Biochemist: A tryptophan sits among the helices of our target, Cmr5, a CRISPR type III-B protein from Vibrio, and the starting minibinder lies against it.

The target sequence is MSEILLSHQRAMHCYDQLNITDKDTLENYETTVAGMPAFLRNNGLLHFIALLTQKSDHTAYKFCLDALEQWLTKQSWTDYRADEKKTLYQYLLEHETMTTQEHIAIENEVNELLVWLKSLLRAKKTMSAQQAQKTSTAGGKE

The starting binder is SFSYFAALINKGYSPAAAFILFLLRELLKDVAEAASKSSSKSGKKGDDEQVEVLYDLFKDLASDIFGNRDDDEDDKEEVERAFEELFRSH

In silico complex, binder last:
């Protein structure tokens, strides 16, 4: 019950991030995020957040990093807050006394959000492509 | 709000399936509203094609999110019936 409710909260948070109407932007975000769960799994939390931080001048990576940071800021079991001048990467590096439990919890939430972001981006991209085909078919495209 | 989600629960859908269906419905509404700004949008003959797309997306979401594989086949039939009811109702 509580896990199902929390999963719904994660999903709603991710859904709220998908106010994307531009088709090229949506495709770029979907393509970029699609490989992120595997990257996290293969490289670990710190390396993954370092990647997002390093590439945050690219909008797809910044979109993902912002979504993760905003979610973690809502969680009472961590002191991380996105509205301060400290990035999540800096938090993970500078919080050497972080308990193993907090580190595992952050990694779990990041993984759960990545799965939702990937899935919802793919769903929205697919739906948008189908709608465009319907409109274009009336106009003579495919 | 969550009135559509509650209706699915009352029909006997699992909370997991009901929530995914709710999310897909919200996504579809957002996409349809965006499309209507570029052209007049109304119910179309493509509803059966949309049901198939939504069914495939549900299967992928259920597989990715639940990971446990325990009721995928039951959830599949449940979702398919819900989609047929949703889109056949107009």
């Amino acid at each position: 019950m509580s896990e199902i409710l929390l999963s719904h909260q994660r999903a709603m948070h991710c859904y709220d991030q998908l106010n994307i109407t531009d088709k090229d932007t949506l495709e770029n975000y979907e393509t970029t995020v699609a490989g992120m769960p595997a990257f996290l799994r293969n490289n670990g939390l710190l390396h993954f957040i370092a990647l997002l931080t390093q590439k945050s001048d690219h909008t797809a990576y910044k979109f993902c990093l912002d979504a993760l940071e905003q979610w973690l800021t809502k969680q009472s079991w961590t002191d991380y807050r996105a509205d301060e001048k400290k990035t999540l990467y800096q938090y993970l590096l500078e919080h050497e006394t972080m308990t193993t439990q907090e580190h595992i919890a952050i990694e779990n939430e990041v993984n759960e959000l990545l799965v939702w972001l990937k899935s919802l981006l793919r769903a929205k991209k697919t739906m948008s492509a189908q709608q465009a085909q319907k409109t274009s078919t009336a106009g003579g495209k495919e | 709000s969550f009135s559509y989600f509650a209706a699915l629960i009352n029909k006997g859908y699992s909370p997991a399936a009901a929530f995914i269906l709710f999310l897909l419905r919200e996504l579809l509404k957002d996409v349809a509203e965006a499309a209507s700004k570029s052209s007049s949008k109304s119910g179309k003959k493509g509803d059966d094609e949309q049901v198939e797309v939504l069914y495939d997306l549900f299967k992928d979401l259920a597989s990715d999110i639940f990971g446990n594989r325990d009721d995928d086949e039951d959830d599949k039939e449940e979702v398919e019936r819900a989609f047929e009811e949703l889109f056949r109702s107009h």

How do they meet?

Structural biologist: Mainly through the binder's second and third helices, which cover that tryptophan, Trp116, along with the target's His8, Tyr15 and Met127. All the structures and effects here are computed predictions, judged at the interface, rather than measurements. Substitutions are always in the binder, and each mutant is compared with the parent, the best design so far.

Biochemist: What does D60K do?

Structural biologist: Asp60, on helix 3, grazes the target's Arg122. With lysine, the modelled interaction gets much weaker, and no reliable pose emerges. A positive charge beside arginine is probably repelled.

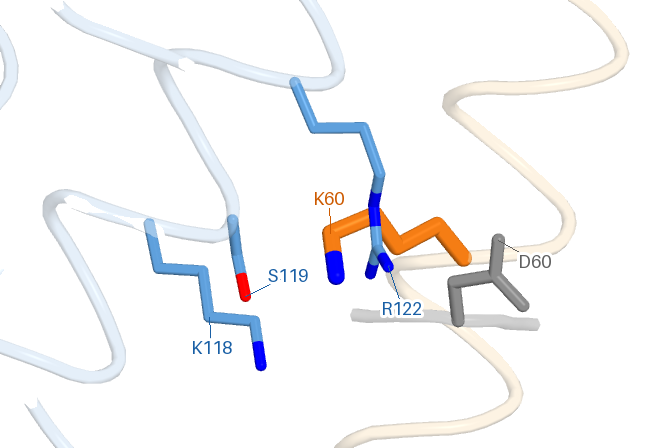
D60K laid onto the parent's pose near Lys118, Ser119 and Arg122, with the old side chain gray, the new one orange and target residues blue. Dashes in these pictures mark polar contacts in a single prediction; the text goes by what most predictions agree on, which may be fewer bonds.

Biochemist: And P15I+V53A+D60I?

Structural biologist: Pro15 brushes the target's Ile4 and His8, Val53 rests on Gln130, and Asp60 lies near Arg122. Predicted binding is far weaker, with no dependable pose. Losing the acid or shrinking the valine could matter, but the effects are inseparable.

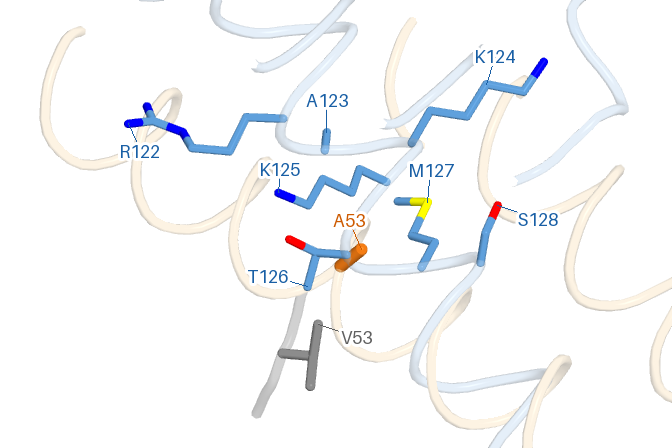
V53A laid onto the parent's pose near target Ala123, Thr126 and Met127.

Biochemist: What about L24Y+E26V, on helix 2?

Structural biologist: Leu24 sits against the target's Met127, and Glu26 against Tyr15. The modelled interaction weakens sharply, and the binder's placement becomes uncertain. Tyrosine may be too bulky, or the branched valine may unsettle the helix.

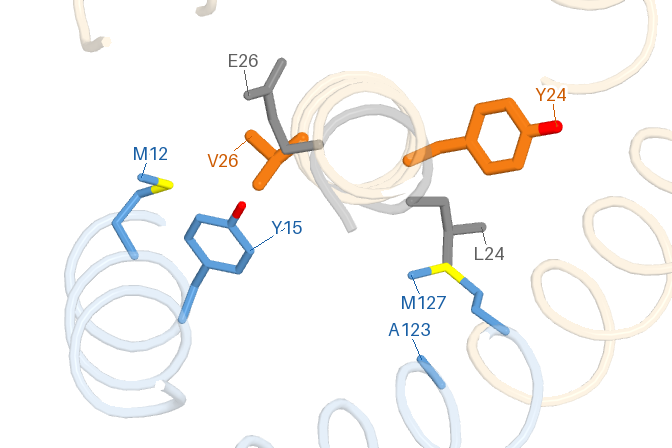
L24Y+E26V with target Met12, Tyr15, Ala123 and Met127.

Biochemist: How does S39T+E49Q+I65L fare?

Structural biologist: Ser39, in a loop, skims the target's Thr135, Glu49 skims Gln130, and Ile65 contacts Val115 and Trp116. The modelled interaction is essentially unchanged. Thr39 settles against Thr135, Gln49 stays marginal, and Leu65 keeps Trp116 but loses Val115. These conservative swaps seem to add little overall.

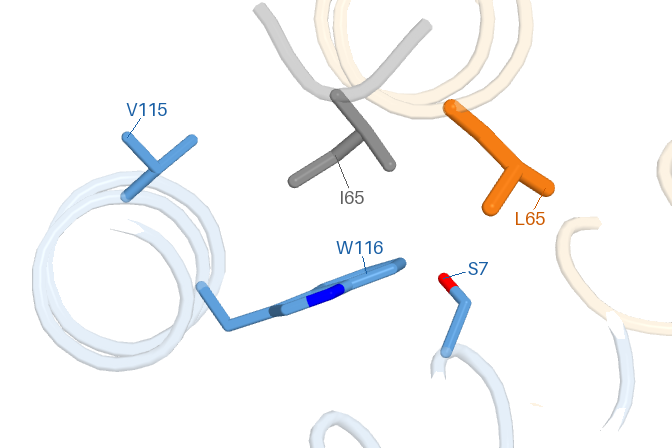
I65L with target Ser7, Val115 and Trp116.

Biochemist: What happens with L23Y?

Structural biologist: Leu23, on helix 2, nestles against the target's Tyr15 and Trp116. Predicted binding gets weaker, and the pose is unreliable. There is probably too little room for another ring between those aromatics.

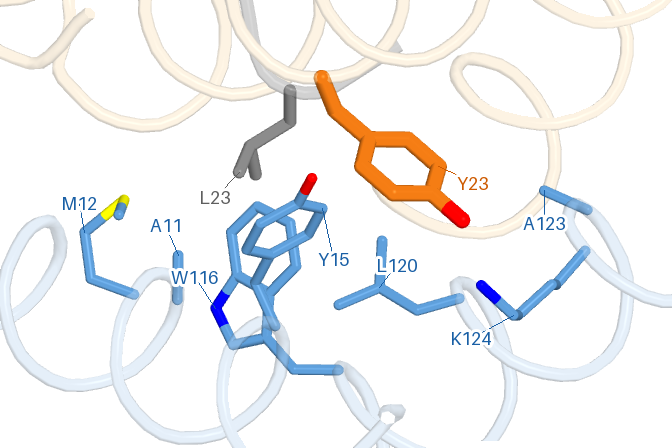
L23Y with target Tyr15, Trp116 and Leu120.

Biochemist: And I65N?

Structural biologist: Ile65, on helix 3, offers only hydrocarbon to the target's Val115 and Trp116. The modelled interaction gets stronger, making this the parent. Asn65 still touches Trp116 and adds a hydrogen bond to Ser119, while the binder's Phe66 reaches the target's His8. The amide likely satisfies a polar partner that neither isoleucine nor leucine can.

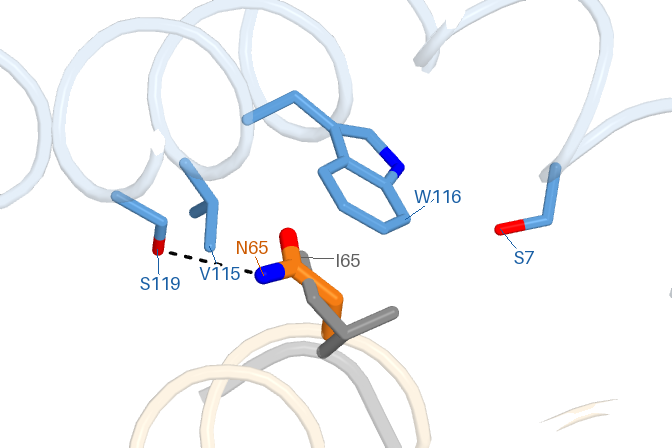
I65N with target Val115, Trp116 and Ser119.

Biochemist: What does E26L do?

Structural biologist: Glu26 leans on the target's Tyr15. Predicted binding stays about level, so the parent stands. Leu26 touches both Tyr15 and Met12, and the binder's Asp30 packs against Tyr15, but the extra contact apparently brings little.

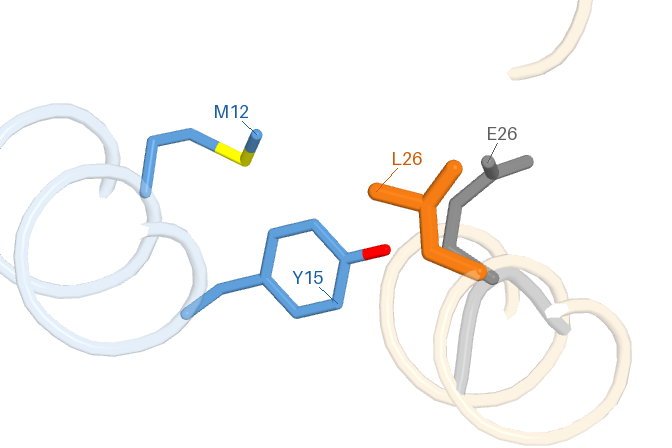
E26L with target Met12 and Tyr15.

Biochemist: How about A16S+D60E+F66Y?

Structural biologist: Ala16 has no steady partner, Asp60 now forms a salt bridge with the target's Arg122, and Phe66 contacts His8 and Trp116. The modelled interaction hardly moves, and none is kept. Ser16 grazes His8, while Tyr66 hydrogen-bonds to it and retains Trp116. Glu60 preserves the salt bridge, suggesting that either acid serves.

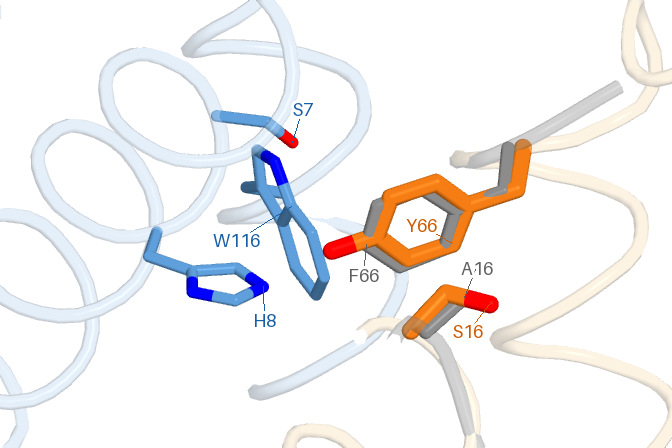
A16S and F66Y with target Ser7, His8 and Trp116.

Biochemist: And F19T+L57I+L61M?

Structural biologist: Phe19, on helix 2, covers the target's His8, Ala11, Met12 and Trp116. On helix 3, Leu57 meets Ala123 and Thr126, and Leu61 meets Ser119. The modelled interaction strengthens, and all three carry forward. Thr19 hydrogen-bonds to His8 and keeps Trp116, Ile57 adds Met127, and Met61 adds Leu120. The binder's Pro15 and Leu23 gain Ile4 and Leu120 respectively, though its Phe66 leaves His8. Removing the large ring may let the helices seat closer, but the credit belongs to the group.

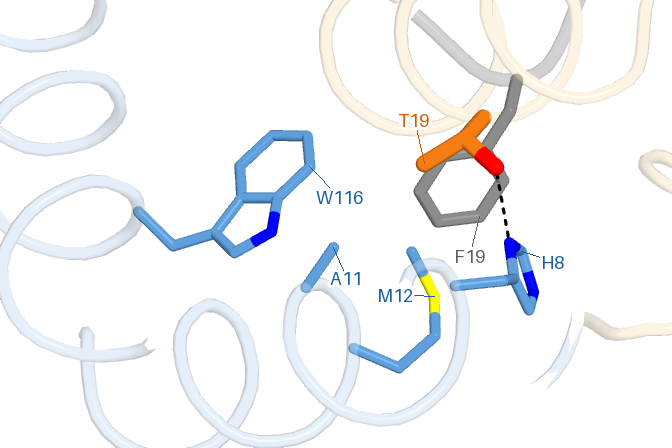
F19T with target His8, Ala11, Met12 and Trp116.

Biochemist: What comes of T19S+L27D+L28F?

Structural biologist: Thr19 holds the target's His8 and Trp116, Leu27 spans Tyr15, Lys124 and Met127, and Leu28 also touches Met127. Predicted binding becomes much weaker, without a trustworthy pose. Putting aspartate's charge into a largely hydrophobic contact is a plausible cause, though the other substitutions may contribute.

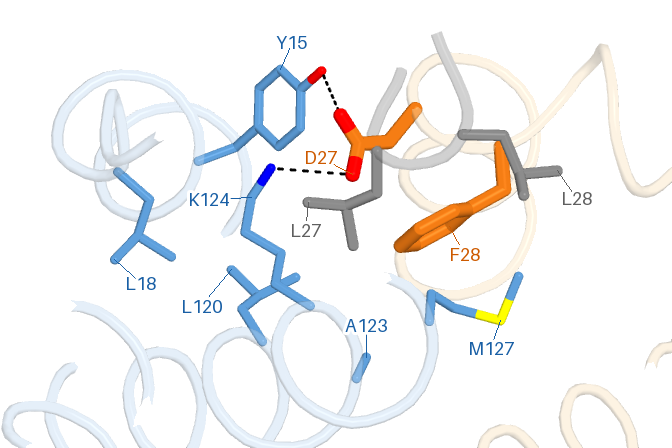
L27D and L28F with target Tyr15, Lys124 and Met127.

Biochemist: What about F22M+V31I+F66Y?

Structural biologist: Phe22 rests on the target's Met12, Val31 on Met127, Ser128 and Gln131, and Phe66 on Ser7 and Trp116. The modelled interaction gets stronger, giving a new parent. Met22 also reaches His8, Ile31 keeps the valine's partners, and Tyr66 adds a hydrogen bond to Ser7. Snugger packing and that hydroxyl may both help, although F66Y was also part of an earlier neutral mutant.

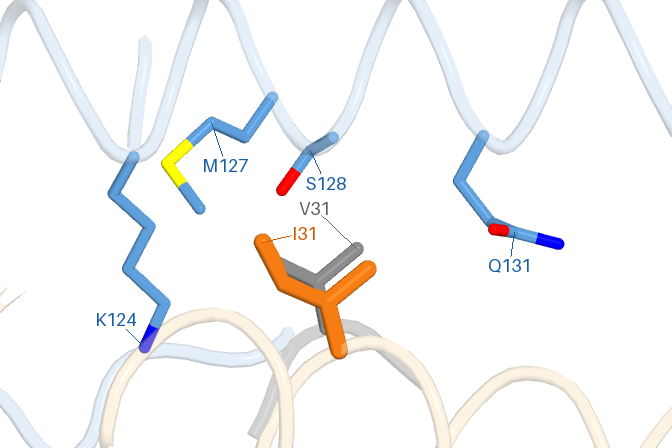
V31I with target Met127, Ser128 and Gln131.

Biochemist: And M22L?

Structural biologist: Met22 lies across the target's His8 and Met12. There is no appreciable change in predicted binding, so methionine stays. Leu22 keeps only Met12, while the binder's Asp47 gains a salt bridge to the target's Lys134. Either aliphatic side chain seems adequate.

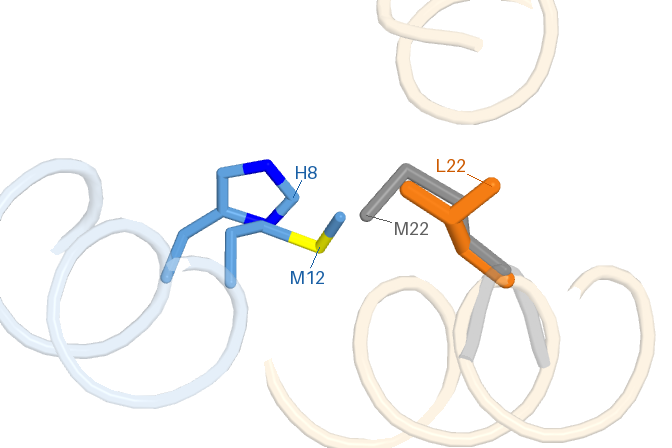
M22L with target His8 and Met12.

Biochemist: What does S63R do?

Structural biologist: Ser63, on helix 3, has no steady contact with the target. The modelled interaction holds level, and the parent stays. Arginine finds no partner either, presumably facing solvent.

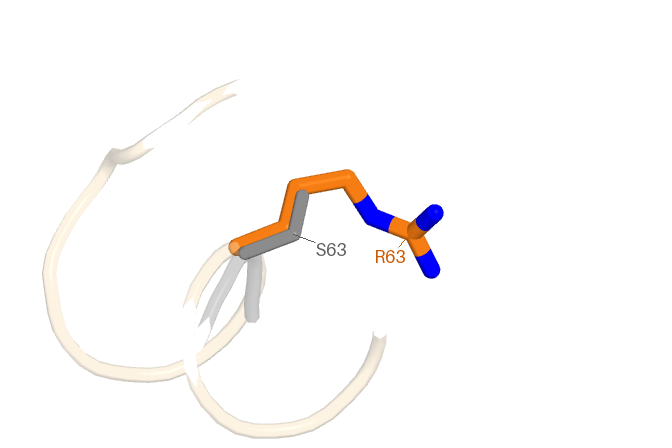
S63R, with no target residue close enough to draw.

Biochemist: How does F5V+E26R+Y66Q turn out?

Structural biologist: Phe5, on helix 1, touches the target's His8, Glu26 touches Tyr15, and Tyr66 engages Ser7 and Trp116. Here the modelled interaction gets weaker. Val5 retains His8 and Arg26 reaches Met12 and Tyr15, but Gln66 has no steady partner. The binder's Ile20 and Met61 move onto Trp116, apparently without compensating. Losing the tyrosine is a likely cause, though it is not isolated.

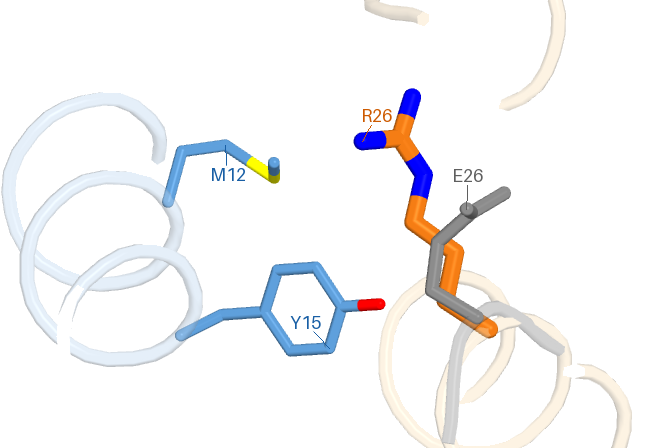
E26R with target Met12 and Tyr15.

Biochemist: And F5I+L27V+L28V?

Structural biologist: Phe5 meets the target's His8, Leu27 spans Tyr15, Lys124 and Met127, and Leu28 adjoins Met127. Predicted binding weakens. Ile5 still reaches His8, but Val27 keeps only Lys124, and Val28 scarcely reaches Met127. The valines are probably too short, although the change at position 5 may also count.

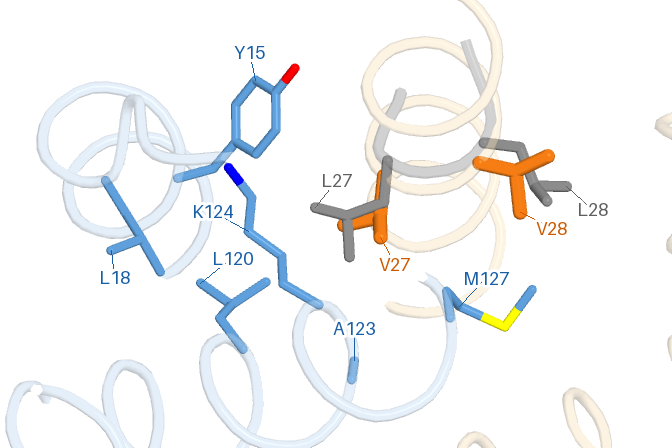
L27V and L28V with target Tyr15, Lys124 and Met127.

Biochemist: What does E26L do in this parent?

Structural biologist: Glu26 still lies on the target's Tyr15. Once again the modelled interaction is about the same, and glutamate stays. Leucine adds Met12 as before, a contact that seems dispensable.

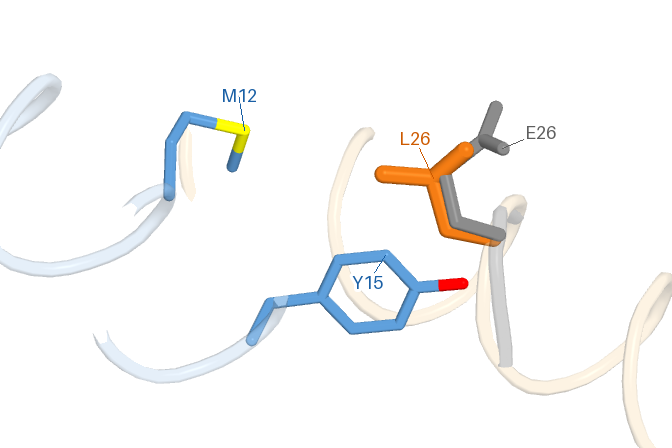
E26L in the current parent, with target Met12 and Tyr15.

Biochemist: And E26Q?

Structural biologist: That removes the charge beside the target's Tyr15. Predicted binding is much as before, so the parent stands. Gln26 makes the same contact, suggesting that the charge matters little.

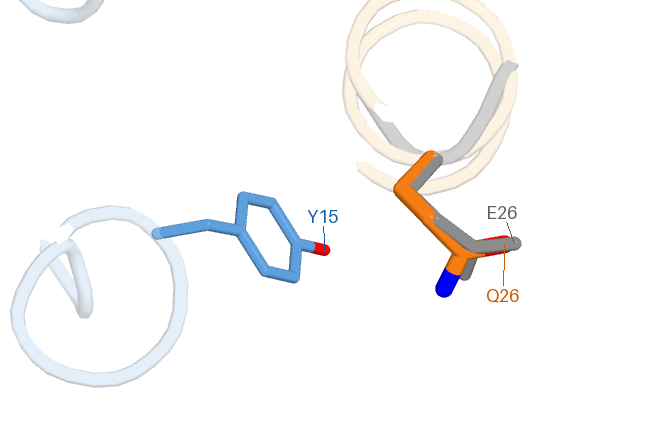
E26Q with target Tyr15.

Biochemist: What about E78K+R88N?

Structural biologist: Glu78 and Arg88 lie on helix 4, and neither touches the target steadily. The modelled interaction gets stronger, and both substitutions are kept. Lys78 and Asn88 have no steady partners either, so the contacts do not explain the gain.

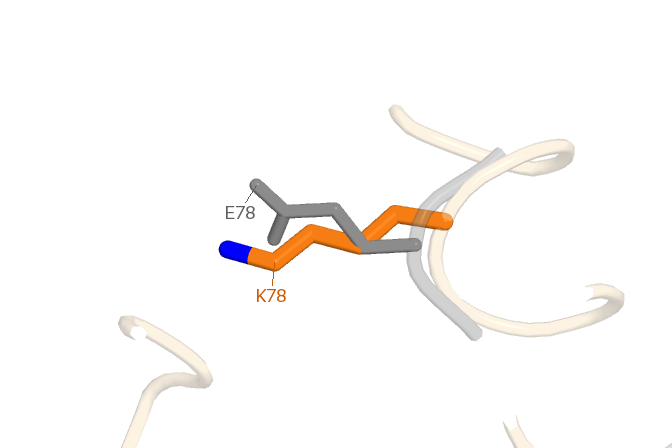
E78K, with no target residue close enough to draw.

Biochemist: Which design comes out best?

Structural biologist: That one, carrying F19T+F22M+V31I+L57I+L61M+I65N+F66Y+E78K+R88N. Its modelled interaction is much stronger than the starting binder's, and its interface is confidently predicted.

Its sequence is SFSYFAALINKGYSPAAATILMLLRELLKDIAEAASKSSSKSGKKGDDEQVEVLYDIFKDMASDNYGNRDDDEDDKEKVERAFEELFNSH

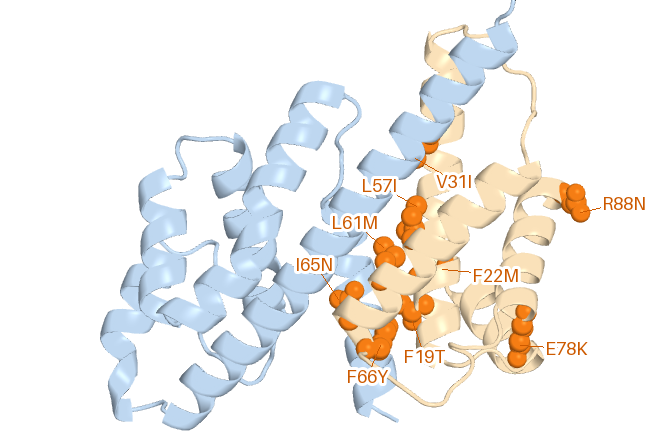
The final complex, with the target pale blue, the binder pale orange and side chains that differ from the start as orange spheres.

Biochemist: So what does this target want from a binder?

Structural biologist: The predictions favor a well-fitted hydrophobic core with polar partners around it. The binder's Leu23 fits against the target's Tyr15, Trp116 and Leu120. Its Leu24, Leu27, Leu28, Ile31, Leu54 and Ile57 surround the target's Met127, and its Met61 reaches Leu120.

For hydrogen bonds, the clearest case is the binder's Asn65, which pairs with the target's Ser119 and, in the final model, the backbone of Trp116. The binder's Thr19 and Tyr66 pair with the target's His8 and Ser7 while touching Trp116, though both arrive with other substitutions. Binder position 22 accepts methionine or leucine, and position 26 accepts glutamate, glutamine or leucine.

The predictions also favor keeping an acid at binder position 60, near the target's Arg122, and avoiding lysine there or tyrosine at 23. With less certainty, since these come from combined mutants, they disfavor aromatic rings at 24 and 28, a charged or shortened side chain at 27, and losing the ring at 66.